# Mutational analysis of a nanobody designed against FeoA

The target was the iron transporter FeoA from Bacillota: MTLSTLKKGESALILDFKDLSDSFSRRLYDVGISIGSEVTMLNILNFGQLFYISIDDVDFCIRKQDAKRITVEKI

The starting nanobody (VHH), numbered sequentially along its chain, was: QVQLVESGGGSVQAGGSLRLSCAASGSFSRILTMGWYRQAPGKQRELVAAINDLGQIKYADFVKGRFTISRDNAKNTVYLQMNSLKPEDTAVYYCKADVLNSDDEYSYNTYWGQGTQVTVSS

In silico complex, binder last:
């Protein structure tokens, strides 16, 4: 499944990244996010176009198109 | 900081109309969602209508086509046109905005207005 299908309040492990933009890849690097990180969906904003997530106790927004490029396994 | 200022509330007779406005000001990167919530005495605050920066709209079921939300991006203002008002619509109406705080897309904040009273008499 992708991160974009995770529901509010659910957690998952990051398994893989596909076709990430350079700017998004830099954001992940800057916050220390990698394969094996645990992600939690905190809120779904902007009618599903923006996700507010927590990864390793770091909260940030991610666009729907970027969340579709992150493979996860629901915990 | 972002400030939301509501206007347009007041008293009308049943069947009447009111137009609410909410202007956002301050320092922000982008306003994502703006919307209206209401709270009657003894009740929880509930969604009335919301509109995002892409023009997508959501209405509460009780609106039933009586209210119309719109947004003027140039003025950072959201409007609620309320028609066919009923005594049940009597409440304090609050403006809400979800805002990205800077050029980075790391964080957002939610801001509320102070509220404007709407009173509908039978």
């Amino acid at each position: 499944m992708t991160l974009s299908t995770l529901k509010k309040g659910e957690s998952a492990l990051i398994l893989d990244f596909k076709d990430l933009s350079d700017s998004f890849s830099r954001r992940l690097y800057d916050v220390g996010i990698s394969i094996g990180s645990e992600v939690t969906m905190l809120n779904i904003l902007n009618f599903g176009q923006l996700f507010y997530i927590s990864i390793d106790d770091v909260d940030f927004c991610i666009r729907k198109q970027d969340a579709k490029r992150i493979t996860v396994e629901k915990i | 900081q972002v400030q939301l200022v509501e206007s347009g509330g007041g008293s009308v007779q049943a069947g009447g109309s009111l137009r609410l406005s909410c202007a956002a000001s301050g320092s922000f990167s982008r306003i994502l969602t703006m919307g209206w919530y209401r709270q009657a005495p003894g009740k929880q605050r509930e969604l009335v209508a919301a509109i995002n920066d892409l023009g997508q709209i959501k209405y509460a079921d009780f609106v039933k086509g009586r209210f119309t939300i719109s947004r003027d991006n140039a003025k950072n203002t959201v409007y609620l046109q309320m028609n066919s008002l009923k005594p049940e619509d009597t409440a304090v109406y609050y403006c809400k905005a979800d805002v990205l705080n800077s050029d980075d897309e790391y964080s957002y904040n939610t801001y509320w207005g102070q509220g404007t009273q709407v009173t509908v008499s039978s």

All structures and effects on binding were computed, and none has been tested by experiment.

## 1. Variant I51V

I51V, in CDR2, left predicted binding essentially unchanged. Neither the starting nanobody nor this variant, shorter by one methylene group, could be placed reliably on the target, so there were no contacts to compare. The starting sequence remained the working design.

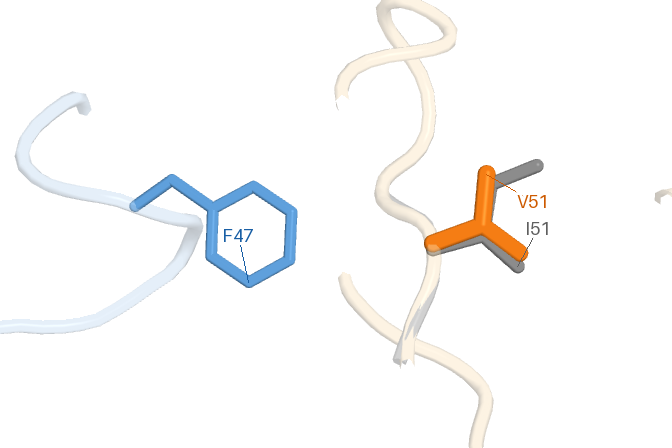
I51V is shown with target F47, with the old side chain in gray, the new one in orange and the target in blue. In every panel, a dashed line is a polar contact in that particular model; only those that persist from model to model count as bonds in the text.

## 2. Variant R30E and S107T

R30E in CDR1 and S107T in CDR3 together improved predicted binding. The nanobody now adopted a defined pose, with E30 forming a salt bridge to target R63 and T107 grazing target D59 and C61. Reversing the charge plausibly turned repulsion from R63 into attraction, although neither mutation was tested alone. Both were carried forward.

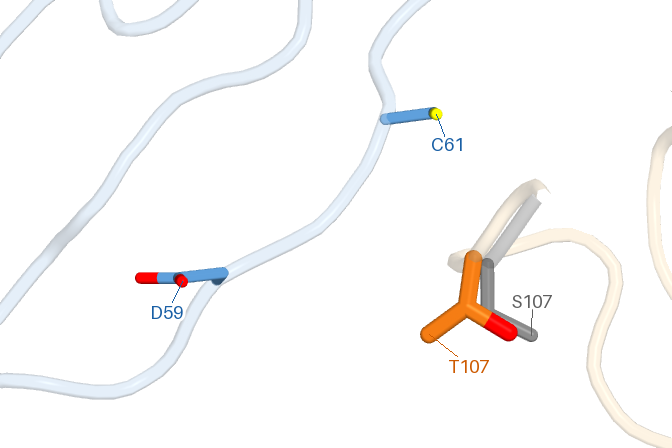
S107T is shown with target D59 and C61.

## 3. Variant Q56F

The CDR2 mutation Q56F ranked far worse and was discarded. Q56 had rested against F47, in a target loop, but with phenylalanine the complex could no longer be modeled with confidence. Although two aromatic rings can pack well, this position may have lacked room for a bulky, rigid side chain.

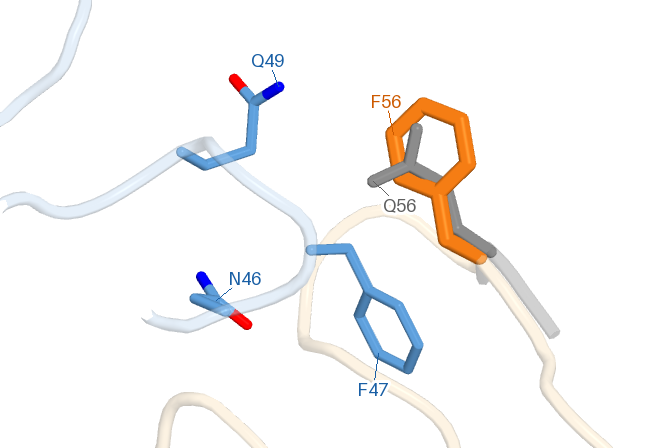
Q56F is shown with target N46, F47 and Q49.

## 4. Variant E30D and D53Q

Predicted binding was reduced by E30D in CDR1 combined with D53Q in CDR2. In the working design, binder E30 paired with target R63 and binder D53 hydrogen-bonded to target N46, whereas the variant had no reliable placement. Shortening one side chain and lengthening the other may have upset these distance-sensitive interactions. Neither mutation was kept.

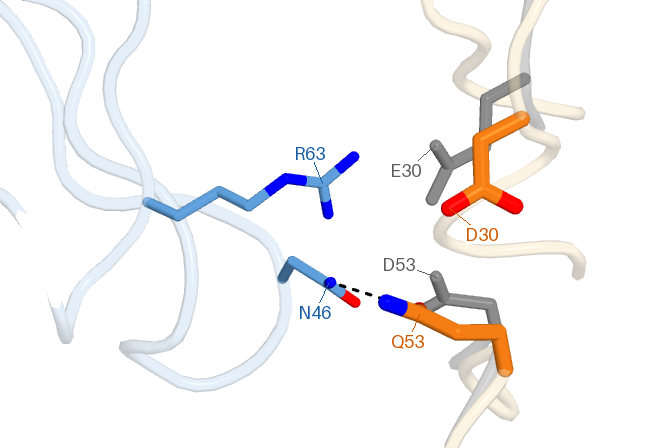
D53Q and E30D are shown with target N46 and R63.

## 5. Variant Q56E and D98L

With Q56E in CDR2 and D98L in CDR3, the nanobody was predicted to bind better. E56 lay against target F47, as the similarly shaped glutamine had. D98 had only brushed target L45, while L98 packed against both L45 and N46, and binder T33 gained contact with target F47. Leucine probably suited the nonpolar L45 better than a carboxylate did, though its contribution was not isolated. This variant became the working design.

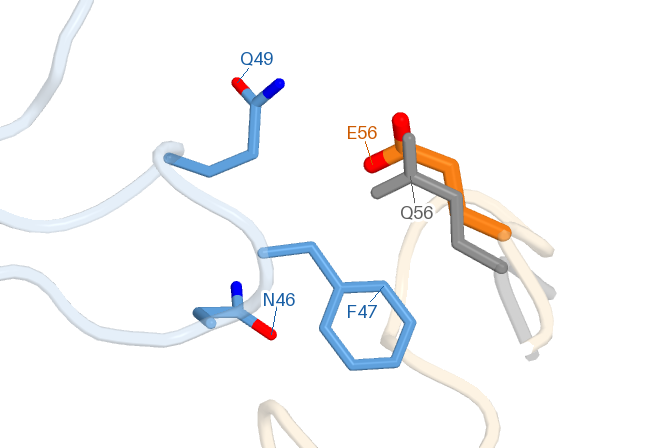
Q56E is shown with target N46, F47 and Q49.

## 6. Variant T33F and E56D

T33F in CDR1 and E56D in CDR2 produced a large predicted loss. Binder T33 had hydrogen-bonded to target N46 and, like E56, packed against target F47. After mutation, the pose became uncertain. Phenylalanine removed a hydroxyl and added bulk beside the target loop, while aspartate shortened the reach of position 56. Either could have been responsible, and both were dropped.

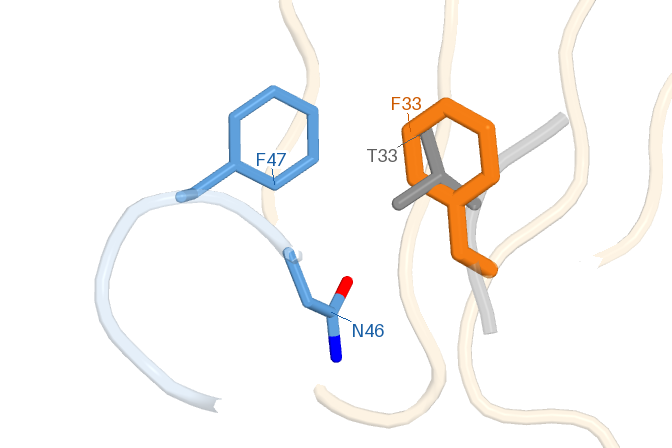
T33F is shown with target N46 and F47.

## 7. Variant S102A and T110I

The CDR3 mutations S102A and T110I were predicted to boost binding and were retained. Neither position contacted the target consistently, before or after. Elsewhere in the loop, however, L100 gained packing against target L50, D104 a salt bridge to target R27, and E105 a hydrogen bond to target S23. This suggested an indirect effect on the conformation of CDR3.

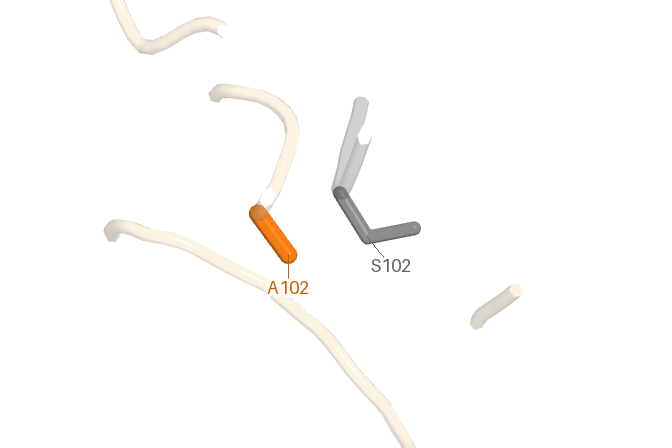
S102A is shown, with no target residue near enough to be drawn.

## 8. Variant D104W and Y108W

Introducing D104W and Y108W into CDR3 sharply reduced predicted binding. W104 only skimmed target R27, where aspartate had formed a salt bridge, while W108 kept the tyrosine's contacts with target L45, Y52 and C61. Binder L98, L100 and E105 lost their contacts with target L45, L50 and S23, respectively. One or both large rings may have displaced the rest of the loop. The variant was rejected.

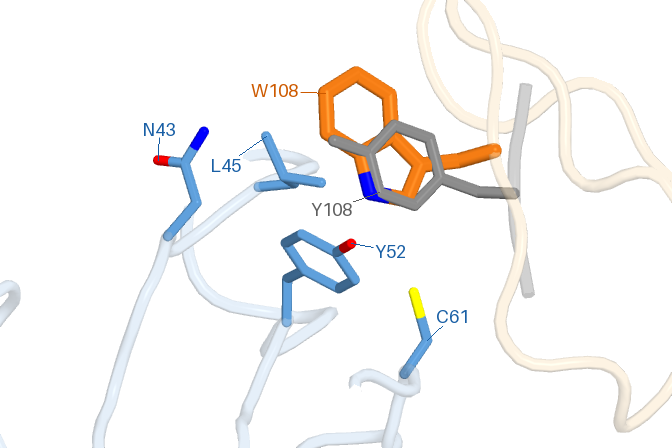
Y108W is shown with target N43, L45, Y52 and C61.

## 9. Variant I31V

I31V, in CDR1, ranked about the same as the working design and was not adopted. Neither side chain engaged the target in a sustained way, consistent with tolerance of this small change. Binder T33 lost its packing against target F47 at no evident cost.

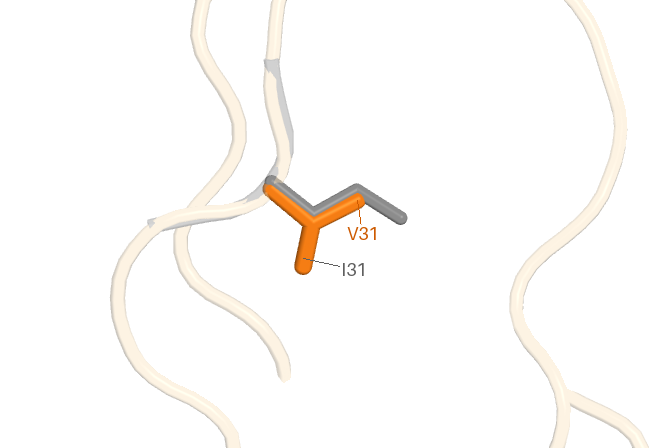
I31V is shown, with no target residue within drawing range.

## 10. Variant K58L and E105Q

The variant carrying K58L in CDR2 and E105Q in CDR3 was predicted to bind worse. Lysine, whose long aliphatic stem can lie along a ring, had packed against target F47, but leucine hardly reached it. Q105 did not preserve the hydrogen bond to target S23, and binder T33 also lost its packing against F47. The loss could not be assigned to any one of these changes, and the working design was retained.

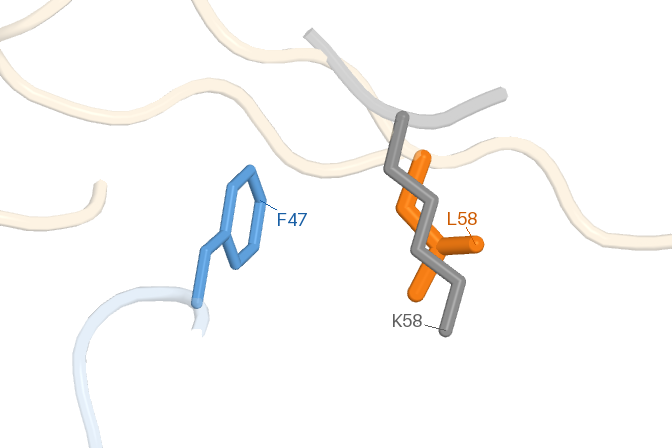
K58L is shown with target F47.

## 11. Variant N52S and L98F

N52S in CDR2 with L98F in CDR3 ranked far worse. Binder N52 had packed against target F47, and L98 against target L45 and N46, but the variant yielded no dependable pose. Serine may have been too short to support F47, or phenylalanine too large for the space leucine occupied. Both mutations were set aside.

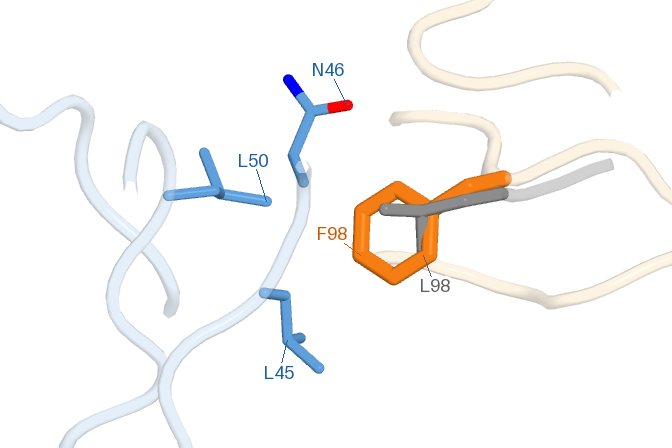
L98F is shown with target L45, N46 and L50.

## 12. Variant E105D and Y106E

E105D and Y106E, adjacent in CDR3, were predicted to diminish binding. Y106 had packed against target F24, R27 and F60 and hydrogen-bonded to S23 and the backbone of F24. E106 kept a backbone-to-backbone hydrogen bond with target C61 and the packing against R27, to which it added a salt bridge, but lost the other contacts.

Binder D105 no longer reached target S23, D104 lost its own bridge to R27, and L100 left target L50, although Y108 gained a hydrogen bond to target N43. The new polar contacts apparently did not compensate for those lost, including the ring's broad packing. The pair was not kept.

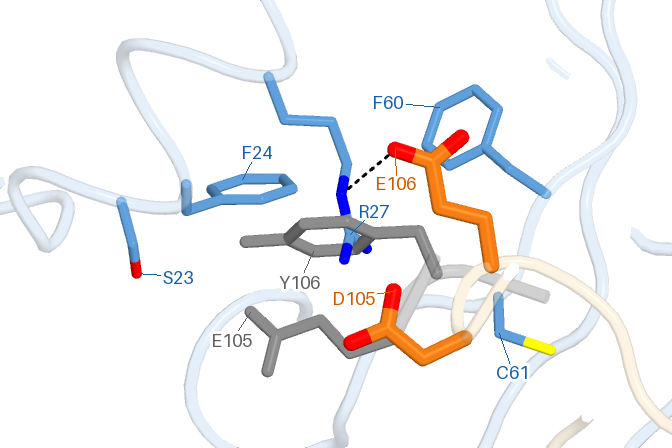
Y106E and E105D are shown with target S23, F24, R27, F60 and C61.

## 13. Variant K58Q

Predicted binding was effectively unchanged by K58Q in CDR2, and lysine stayed in the working design. Glutamine made only marginal contact with target F47, and binder Y106 lost its packing against target F60. Close packing by residue 58 thus appeared dispensable, so its loss alone was unlikely to explain variant 10.

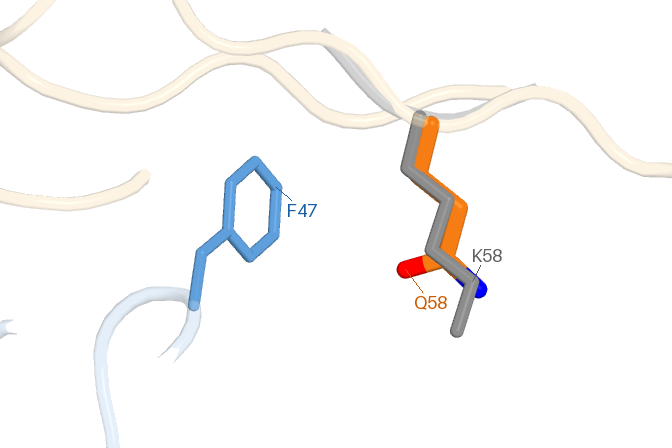
K58Q is shown with target F47.

## 14. Variant Y108R

The single CDR3 mutation Y108R caused a large predicted loss and was rejected. Arginine still packed against target Y52 and C61 but, unlike tyrosine, not against L45. Binder T33 and L98 also lost packing against target F47 and N46, respectively. A flexible, charged side chain was probably a poor substitute for a ring on this largely nonpolar patch of the target's strands.

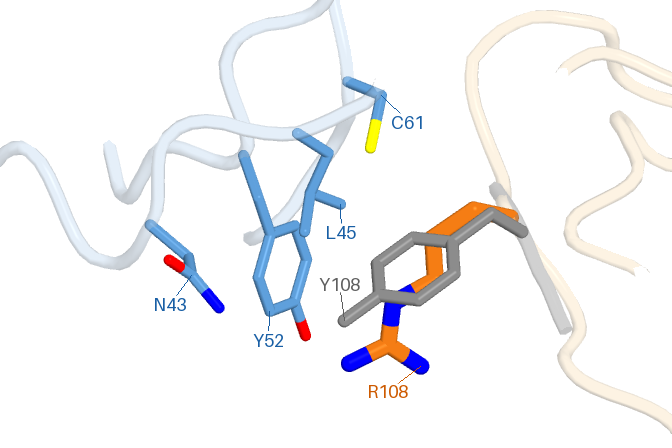
Y108R is shown with target N43, L45, Y52 and C61.

## 15. Variant A50Q and I57S

The CDR2 pair A50Q and I57S ranked worse and was not carried forward. Binder residue 50 still packed against target F47, and residue 57 still touched it only lightly, so the direct contacts did not explain the result. Binder T33 and Y106 lost packing against target F47 and F60, respectively, which may have reflected a shift in the nanobody's seating.

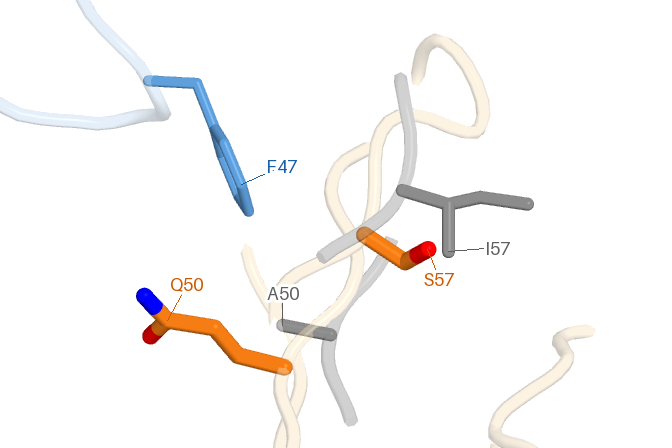
A50Q and I57S are shown with target F47.

## 16. Variant E56A and L100R

Combining E56A in CDR2 with L100R in CDR3 greatly reduced predicted binding. Alanine preserved the contact with target F47. L100 had packed against target L50, whereas R100 brought a positive charge close to target R63. Binder T33 and L98 also lost packing against target F47 and N46. Charge repulsion was a plausible cause, echoing variant 2, but a contribution from E56A could not be excluded. Both were discarded.

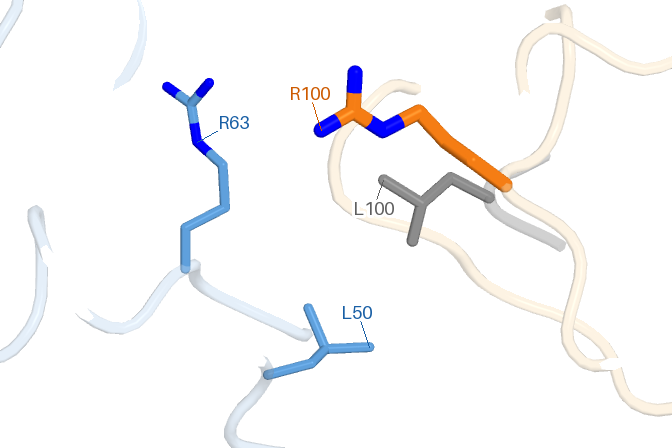
L100R is shown with target L50 and R63.

## 17. Variant D104N

D104N, in CDR3, gave a predicted gain and was adopted. The neutral asparagine gave up the salt bridge to target R27 and made no persistent contact of its own. Binder L100 also left target L50, and E105 and Y106 lost their hydrogen bonds to target S23. Y106 instead hydrogen-bonded to target D30 and packed against the target's helical residues D30 and V31. Removing the charge may have freed the loop to seat this tyrosine more favorably.

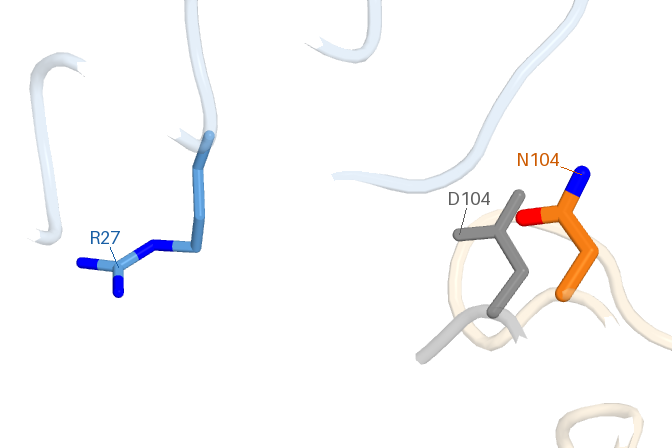
D104N is shown with target R27.

## Final design and interface preferences

Variant 17 was the best design overall, carrying R30E, Q56E, D98L, S102A, D104N, S107T and T110I. It ranked far better than the starting nanobody, and its interface was predicted with moderate confidence.

Its sequence was: QVQLVESGGGSVQAGGSLRLSCAASGSFSEILTMGWYRQAPGKQRELVAAINDLGEIKYADFVKGRFTISRDNAKNTVYLQMNSLKPEDTAVYYCKALVLNADNEYTYNIYWGQGTQVTVSS

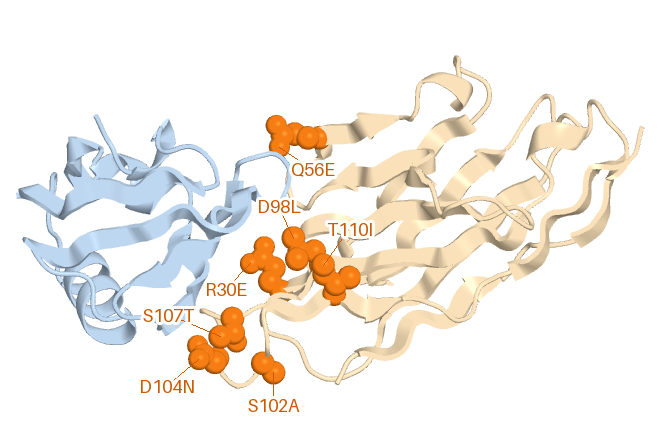
The final complex is shown with the target in pale blue, the binder in pale orange and the side chains that differ from the start as orange spheres.

The predictions favored a binder that fitted closely around the target's N46 and F47 loop. Binder T33, A50, N52, E56 and K58 surrounded F47, while T33 and D53 hydrogen-bonded to N46. Alongside them, binder L32 packed against target N46 and L50, and binder L54 against target Q49. Small or flexible side chains appeared to suit the positions around F47, and position 58 tolerated glutamine.

On the target's strands, the favored designs placed glutamate at binder position 30 opposite R63, leucine at 98 against L45, and tyrosine at 108 across L45, Y52 and C61. A second tyrosine, at 106, contacted target D30 and V31 while its backbone paired with C61. At 104, neutral asparagine was preferred even over an aspartate that formed a salt bridge.

The clearest choices to avoid were phenylalanine at binder position 56 and arginine at 108, each a large predicted loss on its own. Less directly, the paired mutations argued against larger aromatic side chains at 33, 98, 104 and 108, against replacing the ring at 106 with an acid, and against placing positive charge near target R63.